A binder for this site on ClpS, the ATP-dependent Clp protease adapter protein from Alkalispirochaeta, faces mixed chemistry. The surface is mostly helical, with acidic and basic side chains set among greasy ones. Covering nonpolar groups is generally favorable, but taking water away from a charge is costly unless it finds a new partner.

Target sequence: MGRTESPDRAVDRAIRELVQEPKRYRVILHNDNYTTMDFVVEVLRLVFHKSPVESHAIMMKIHKTGQGIVGVYSYDIAATRAARTRSLAKEGGYPLKCTIEEVS

The starting binder is an antibody Fv: VH: QVQLVQSGSELKKPGASVKVSCKASGYTFTKHSINWVRQAPGQGLEWMGWISTFFGEATYAQGFTGRFVFSLDTSVSTAYLQISSLKAEDTAVYYCAREGQLNWRDSSYYYYLPVWGQGTTVTVSS VL: DIQMTQSPSTLSASVGDRVTITCRASQSIDDWLAWYQQKPGKAPKLLIYKASTLQSGVPSRFSGSGSGTEFTLTISSLQPDDFATYYCQQNWGDPTTFGQGTKLEIK

Predicted starting complex, target first:
């Protein structure tokens, strides 16, 4: 049956595999002159499951600085939530821009 | 004047269904979400969840994710609570309540309930 | 979940008395607290939001104070119309939660 890896190497490789984290992505909402604050708060509550205080803080950040990080997720979650946000904005007739970017 | 008017009291047997209506007037229905609150006899207030009147999508508190369904008919400015497979412990007064308007200087107002329906008593008995 | 604990559970008082009802949060909620009044057979009525801001149409004898974990509702001179059950509500966390209520009874 062939050679087995030494116990120390097997443990080292298993540790490396356990600590190898998947890439993370931040979801960002961007300010514009047409999307209402109420709509942004509802998206944060509905899509991103933010508490009332978190929703308020993020909405004010977007308003005051031009954009706000909503959260950091695995690619699948970030892409799904960004797509849902864009779909809700389209349904509501809002130009709300939602982007994702890899965390370095 | 801003108001929420609920449908009348219901007497039901276990296993039946009930649909409570909550008709809004005096404001733009799709601009303010609706919360549902339960109060069992002699008990305090229990938040059941909310429905976005703009998107028509509901969020339920833990314990209300099964037999309880929130819905809307925006053409008549009405929110609904449907309870299926009624149990004796569903006996309560059910309130609809409108969220406040977001004011960026006083944004916490959005999350409090300034407008309430009169309540609908649902009684489930054999 | 953030638990809201009210005290006392029942309070007996006379017209003209100064009444204080306390609400304690299980963690800091800053000033994200509301007070409601409920009379028998009636819906709750918003009295105070953001811990201390009086809702439009509410008599000025009602006031609220506190931040963090300790909050009070004060009625400066109790009127016959004030006998009711009072609830606090936090809206800091998800889910929002109510206190168990304080029943204010006429002595």

Binder residues carry H: for the heavy chain or L: for the light chain, and residues without a prefix belong to the target. Numbering is sequential along each chain. All structures and binding outcomes here are computed, and none is measured in a laboratory. Each variant is built on and compared with the incumbent, the best design so far.

## Variant 1

Q: H:Phe54, in CDR-H2, rests against the target's Phe39 and Gly92. Can the H:F54R variant out-bind the starting design?

A: Yes, it is predicted to, and it becomes the incumbent. The arginine keeps contact with Phe39, lies along Glu42 and forms salt bridges with both Asp38 and Glu42. It probably suits this spot because its long stem covers nonpolar surface while its positive tip reaches two acids.

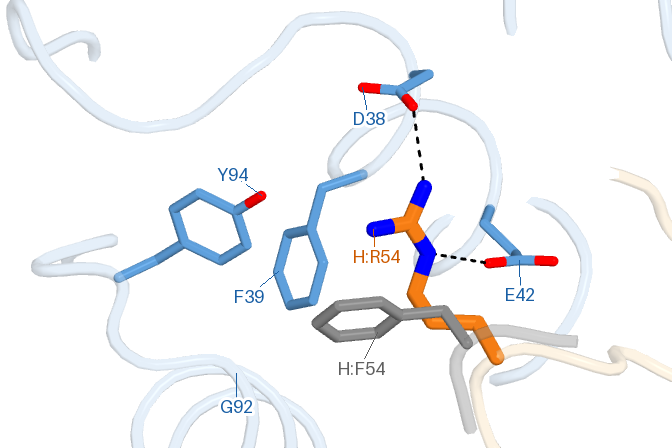
H:F54R is shown near Asp38, Phe39 and Glu42, with the old side chain gray, the new one orange and target residues blue. Only one of the repeated predictions is pictured each time, with dashes for its possible hydrogen bonds; the discussion ignores those that don't recur across predictions.

## Variant 2

Q: H:Glu57 touches Leu46 and forms a salt bridge with Arg84, while L:Trp92 in CDR-L3 leans on Val53. Does H:E57Q + L:W92F make the binder stickier?

A: Yes, stickier by prediction, and both mutations are carried forward. H:Gln57 stays on Leu46 and hydrogen-bonds to Arg84. L:Phe92 still touches Val53 and adds a backbone-to-backbone hydrogen bond with it, and H:Trp104 now meets His63. The smaller ring may let the backbones approach, though neither mutation can be credited alone.

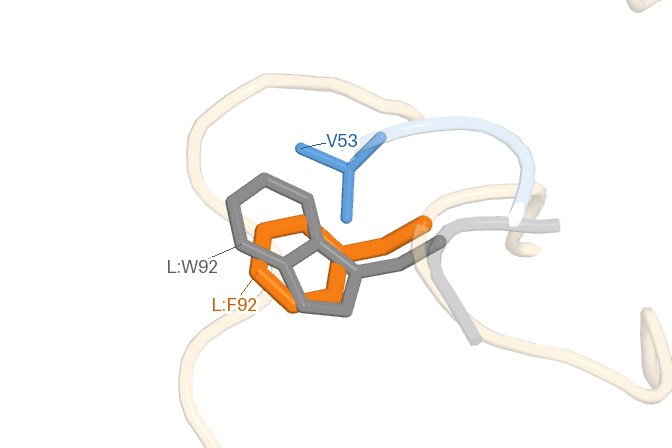
L:W92F is shown beside the target's Val53.

## Variant 3

Q: H:Tyr110 in CDR-H3 touches Val41 and hydrogen-bonds to Arg45, and L:Phe92 sits against Val53. Does H:Y110F + L:F92Y make a better or a worse binder?

A: Neither; predicted binding stays comparable, and the incumbent remains. H:Phe110 keeps Val41 but loses the bond to Arg45, while L:Tyr92 preserves the packing and backbone bond with Val53. Neither hydroxyl seems decisive, although opposing effects could cancel.

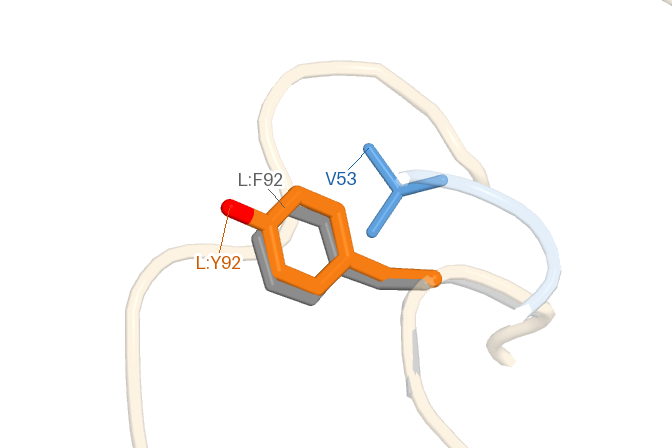
L:F92Y is shown next to the target's Val53.

## Variant 4

Q: In CDR-H2, H:Phe55 nestles among Phe39, Glu42, Val43, Leu46 and Leu88, while H:Thr59 only grazes Leu46. Can H:F55S + H:T59D out-bind the incumbent?

A: No, it is predicted to fall far short. The binder cannot be placed reliably, so its new contacts are unknown. Serine is probably too small and polar to fill the ring's greasy niche, and the added charge near Leu46 may also contribute.

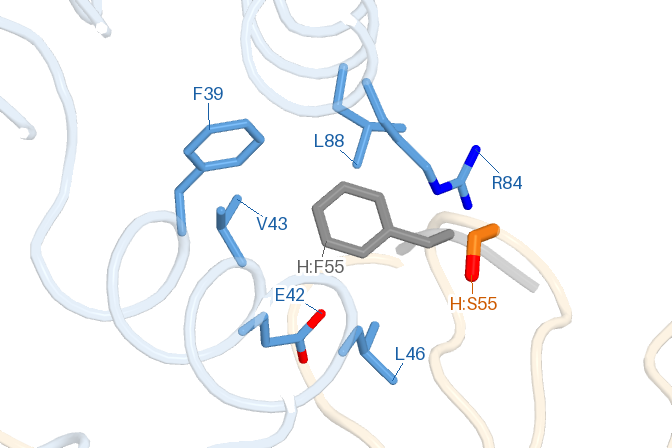
H:F55S is shown near Phe39, Val43, Leu46 and Leu88, with the variant laid onto the earlier design's pose.

## Variant 5

Q: L:Trp32, in CDR-L1, spans Pro52, Val53 and His56. Does L:W32Q make the binder stickier to the target?

A: No, it is modelled as less sticky. Glutamine retains only Val53. L:Phe92 gains a backbone hydrogen bond to Ser51, but CDR-H3 loses the contacts of H:Leu102 with Met37, H:Trp104 with His63 and H:Tyr110 with Val41. The broad indole probably both covers this patch and steadies the neighboring loop.

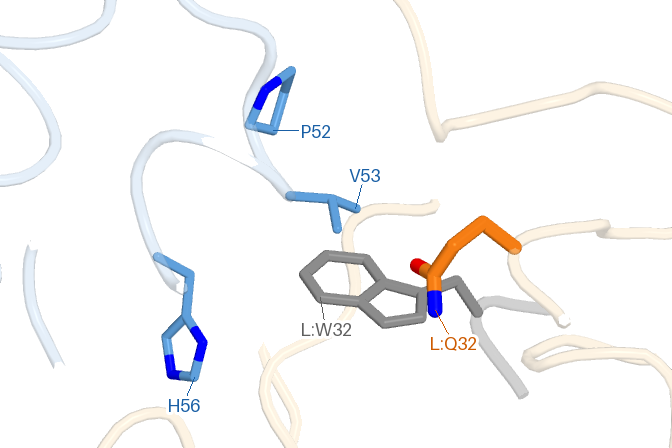
L:W32Q is shown with Pro52, Val53 and His56.

## Variant 6

Q: H:Tyr111 in CDR-H3 contacts Val41, Pro52 and His56, and L:Phe92 holds Val53 through packing and a backbone bond. Would you judge H:Y111R + L:F92Q a better or a worse binder?

A: A far worse binder, the prediction says, and one that sits differently. H:Arg111 pairs with Asp38 and L:Gln92 makes a backbone hydrogen bond to His56. These polar links apparently cannot replace the packing of two aromatic rings, though each mutation's share is unknown.

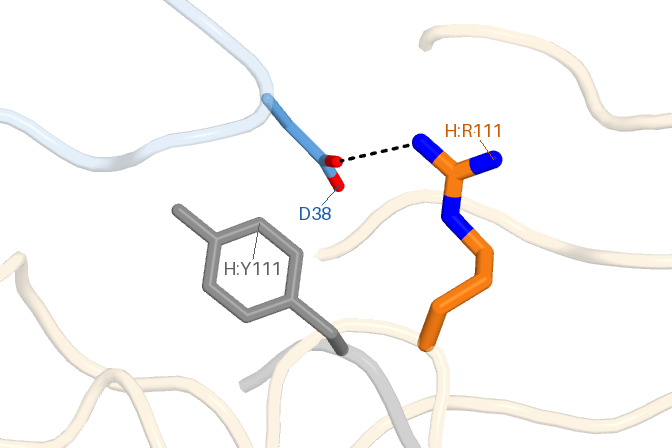
H:Y111R is shown with Asp38, the old binder laid onto the new pose.

## Variant 7

Q: L:W32F puts a smaller aromatic ring where tryptophan covers Pro52, Val53 and His56. Can this variant out-bind the incumbent?

A: No, its computed binding falls short. Like glutamine, phenylalanine reaches only Val53. L:Phe92 also stops packing against Val53, while gaining a backbone hydrogen bond to Ser51. Together, the two replacements suggest that this position needs tryptophan's breadth, and that aromatic character alone is insufficient.

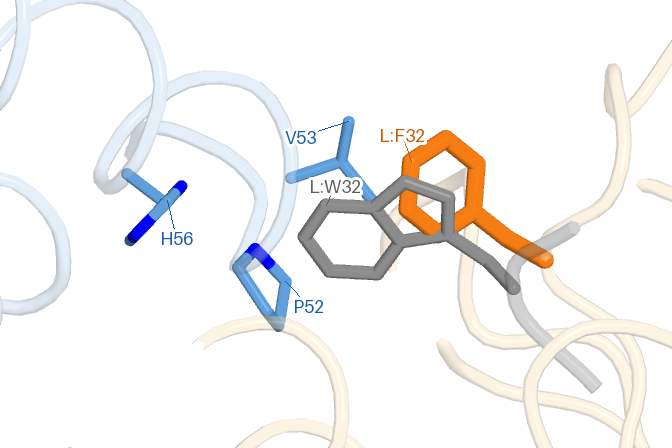
L:W32F is shown beside Pro52, Val53 and His56.

## Variant 8

Q: H:Arg54 bridges Asp38 and Glu42 and touches Phe39, while L:Phe92 engages Val53. Does H:R54K + L:F92L make the binder stickier?

A: No, it is expected to be far less sticky. Lysine forms neither salt bridge and merely brushes Phe39, Glu42 and Tyr94. L:Leu92 still touches Val53, but its backbone bond goes to Ser51, and L:Trp32 loses Pro52. Positive charge alone may not substitute for arginine's wide, forked tip, although the light-chain change could matter too.

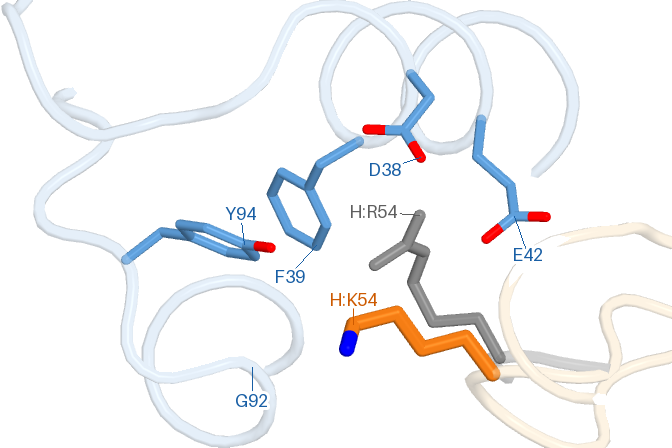
H:R54K is shown near Asp38, Phe39, Glu42 and Tyr94.

## Variant 9

Q: H:Phe55 contacts Phe39, Glu42, Val43, Leu46 and Leu88, and L:Asp94 in CDR-L3 lies against Ser51. Is H:F55L + L:D94G a better or a worse binder?

A: A much worse binder, by prediction. Leucine keeps only Phe39 and Leu46, and glycine hardly reaches Ser51. H:Arg54 adds packing against Glu42 and a hydrogen bond to the target's Tyr94, evidently without making up the difference. Both mutations shrink a contacting side chain, so either could drive the loss.

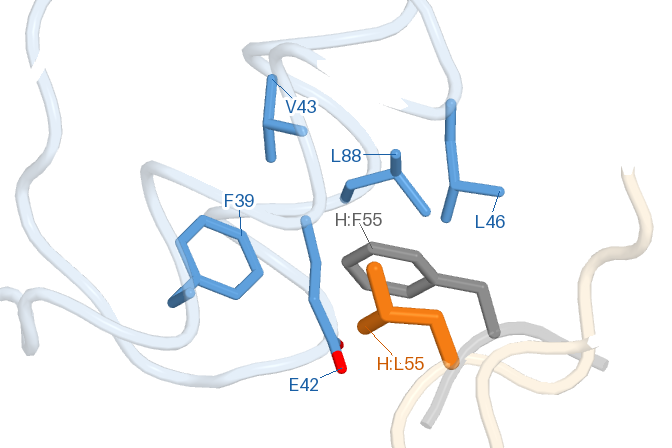
H:F55L is shown among Phe39, Glu42, Val43, Leu46 and Leu88.

## Variant 10

Q: H:Arg54 pairs with Asp38 and Glu42, and H:Ser107 in CDR-H3 hydrogen-bonds to His56. Can H:R54D + H:S107P out-bind the incumbent?

A: No, it falls far short in the prediction, which yields no trustworthy arrangement of the complex. Aspartate would probably be repelled by the two target acids. Proline removes a hydroxyl and restricts the loop's backbone, which may add to the damage.

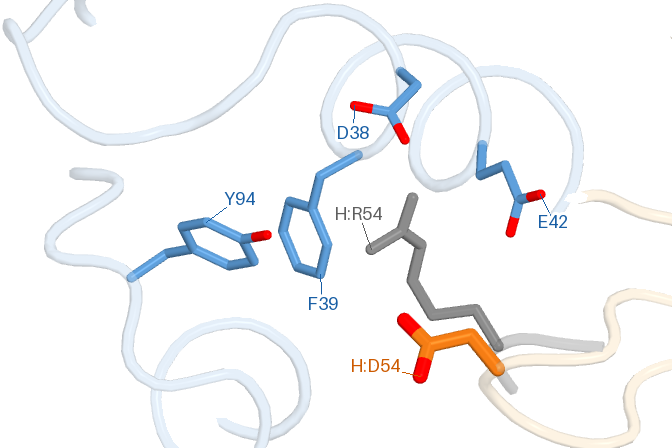
H:R54D is shown near Asp38, Phe39 and Glu42, with the variant laid onto the earlier design's pose.

## Variant 11

Q: H:F55Y adds a hydroxyl to the ring lying among Phe39, Glu42, Val43, Leu46 and Leu88. Does it make the binder stickier?

A: No, less sticky as modelled. Tyrosine reaches Glu91 and hydrogen-bonds to the backbone of Leu88, but gives up Val43 and Leu46. Elsewhere, H:Tyr110 gains packing against Arg45, H:Ser33 loses its bond to Glu42 and H:Trp104 leaves His63. Accommodating the hydroxyl seems to draw the ring out of its nonpolar seat.

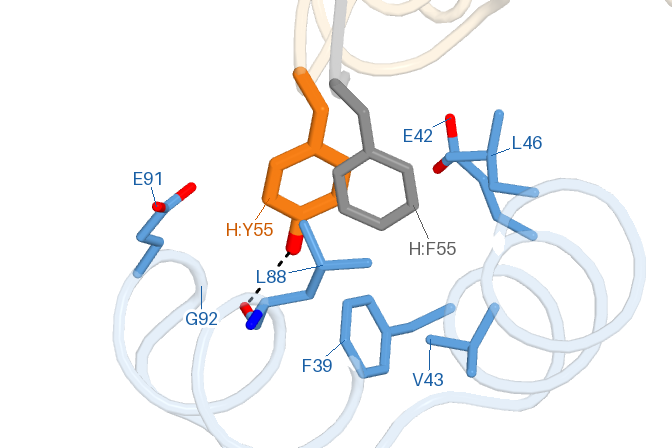
H:F55Y is shown with Phe39, Val43, Leu46, Leu88 and Glu91.

## Variant 12

Q: L:Gly93, in CDR-L3, only skims Ser51 and Pro52. Could you assess whether L:G93N makes a better or a worse binder?

A: A better binder is predicted, and it becomes the incumbent. Asparagine hydrogen-bonds to Ser51, and neighboring L:Asp94 shifts its contact from Ser51 to Pro52. The gain may come from giving the serine a polar partner, from resettling the loop, or both.

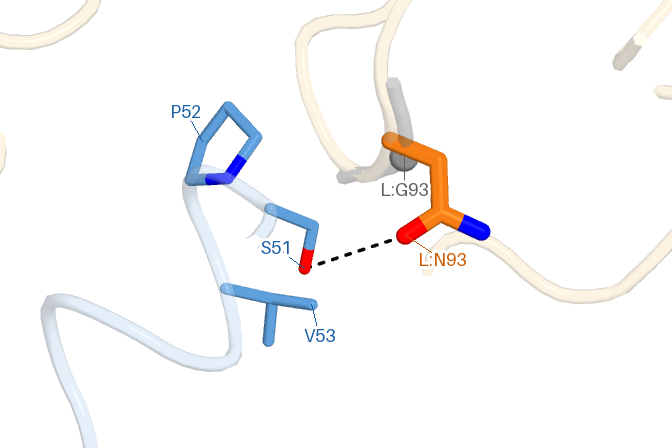
L:G93N is shown beside Ser51, Pro52 and Val53.

## Variant 13

Q: H:Ser107 now makes only glancing contact with His56, while L:Phe92 retains its packing and backbone bond with Val53. Can H:S107T + L:F92M out-bind the incumbent?

A: Yes, by prediction it can, and both mutations are kept. Threonine meets Met60, plausibly through its extra methyl group. L:Met92 preserves both interactions with Val53, so they need no ring. L:Asn93 loses its bond to Ser51, suggesting that this bond is dispensable. Which mutation supplies the gain is unresolved.

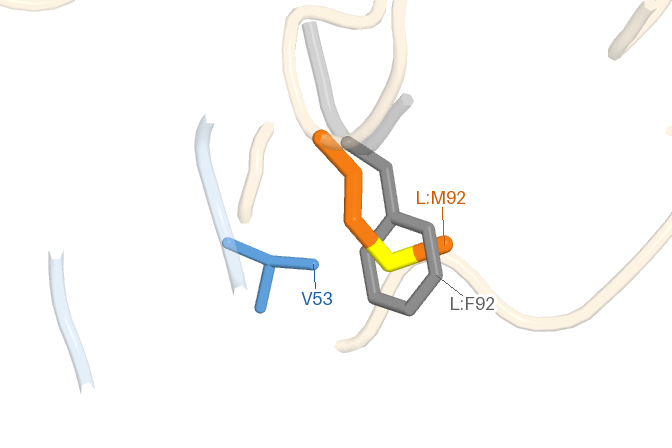
L:F92M is shown against the target's Val53.

## Variant 14

Q: H:Tyr110 touches Val41, and L:Asp94 now forms a salt bridge with Arg45 while resting on Pro52. Does H:Y110F + L:D94G make the binder stickier?

A: No, it is computed to be far less sticky. H:Phe110 keeps Val41, but glycine has no lasting contact with the target. H:Glu99 picks up a salt bridge with Arg45, and H:Leu102 loses Met59. Because H:Y110F is tolerated in variant 3 and L:D94G also appears in variant 9, suspicion falls on removing the aspartate, though that mutation is never tested alone.

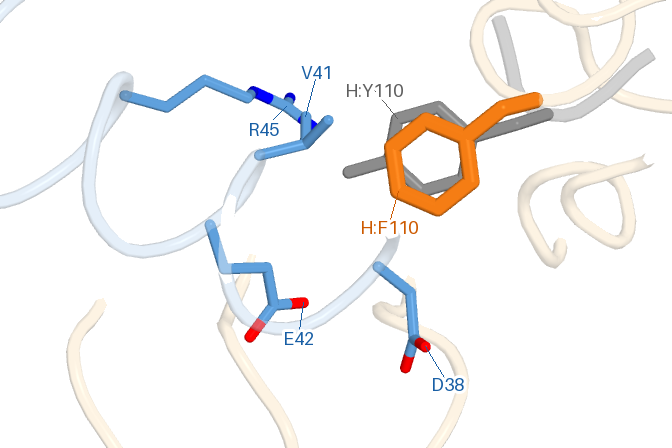
H:Y110F is shown near Asp38, Val41, Glu42 and Arg45.

## Variant 15

Q: H:Arg54 engages Asp38, Glu42 and Phe39, while H:Asn103 in CDR-H3 scarcely meets Met37. Does H:R54W + H:N103S give a better or a worse binder?

A: A worse binder, as predicted. Tryptophan keeps Phe39 but cannot form the salt bridges, and serine remains marginal at Met37. H:Leu102 gains a backbone hydrogen bond to Asp38 but loses Met59, and H:Thr107 gains a backbone bond to His56. Lost charge pairing is the likeliest cause, in keeping with variant 1.

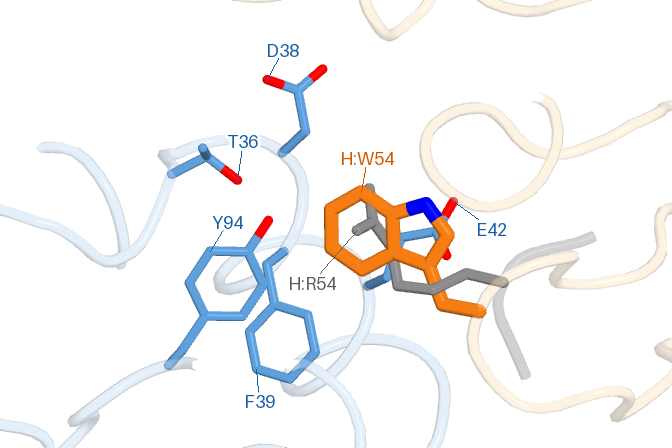
H:R54W is shown with Asp38, Phe39, Glu42 and Tyr94.

## What the target wants

The best design is variant 13, predicted to bind far better than the start, with a confidently modelled interface. It carries H:F54R + H:E57Q + H:S107T + L:W92M + L:G93N.

Final sequence: VH: QVQLVQSGSELKKPGASVKVSCKASGYTFTKHSINWVRQAPGQGLEWMGWISTRFGQATYAQGFTGRFVFSLDTSVSTAYLQISSLKAEDTAVYYCAREGQLNWRDTSYYYYLPVWGQGTTVTVSS VL: DIQMTQSPSTLSASVGDRVTITCRASQSIDDWLAWYQQKPGKAPKLLIYKASTLQSGVPSRFSGSGSGTEFTLTISSLQPDDFATYYCQQNMNDPTTFGQGTKLEIK

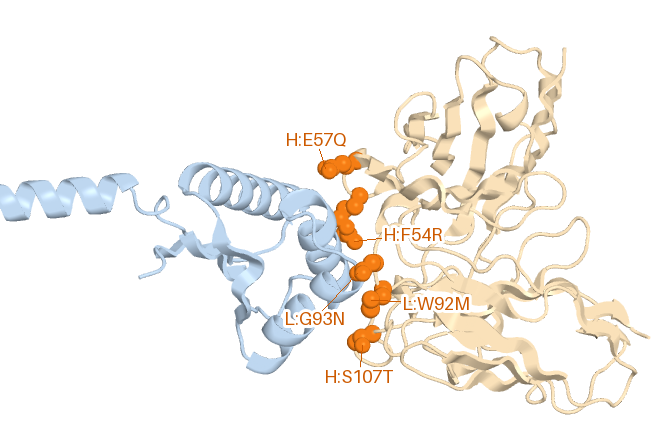
The whole final complex is shown with the target pale blue, the binder pale orange and the side chains that differ from the start as orange spheres.

In CDR-H2, the predictions favor arginine at H:54, pairing with Asp38 and Glu42, next to phenylalanine at H:55, seated among Phe39, Val43, Leu46 and Leu88. H:Ser33 and H:Ser52 also hydrogen-bond to Glu42, H:Trp50 covers Arg45 and Leu46, and H:Leu102 meets Met37, Val41 and Met59, though no variant tests these four positions.

Around Pro52, Val53 and His56, they favor broad rings: tryptophan at L:32 and probably tyrosine at H:111. Asparagine is preferred over glycine at L:93. On evidence from paired mutations only, they also favor methionine or phenylalanine at L:92 with the backbone bond to Val53 intact, aspartate at L:94 facing Arg45, threonine at H:107 by Met60 and glutamine at H:57 by Leu46.

The predictions argue against shrinking L:Trp32 or adding a hydroxyl to H:Phe55. Less directly, they argue against shrinking H:Phe55, reducing L:Asp94 to glycine, or replacing H:Arg54, even with lysine. A new hydrogen bond or salt bridge generally fails to improve modelled binding here when it comes at the expense of well-fitted nonpolar contact.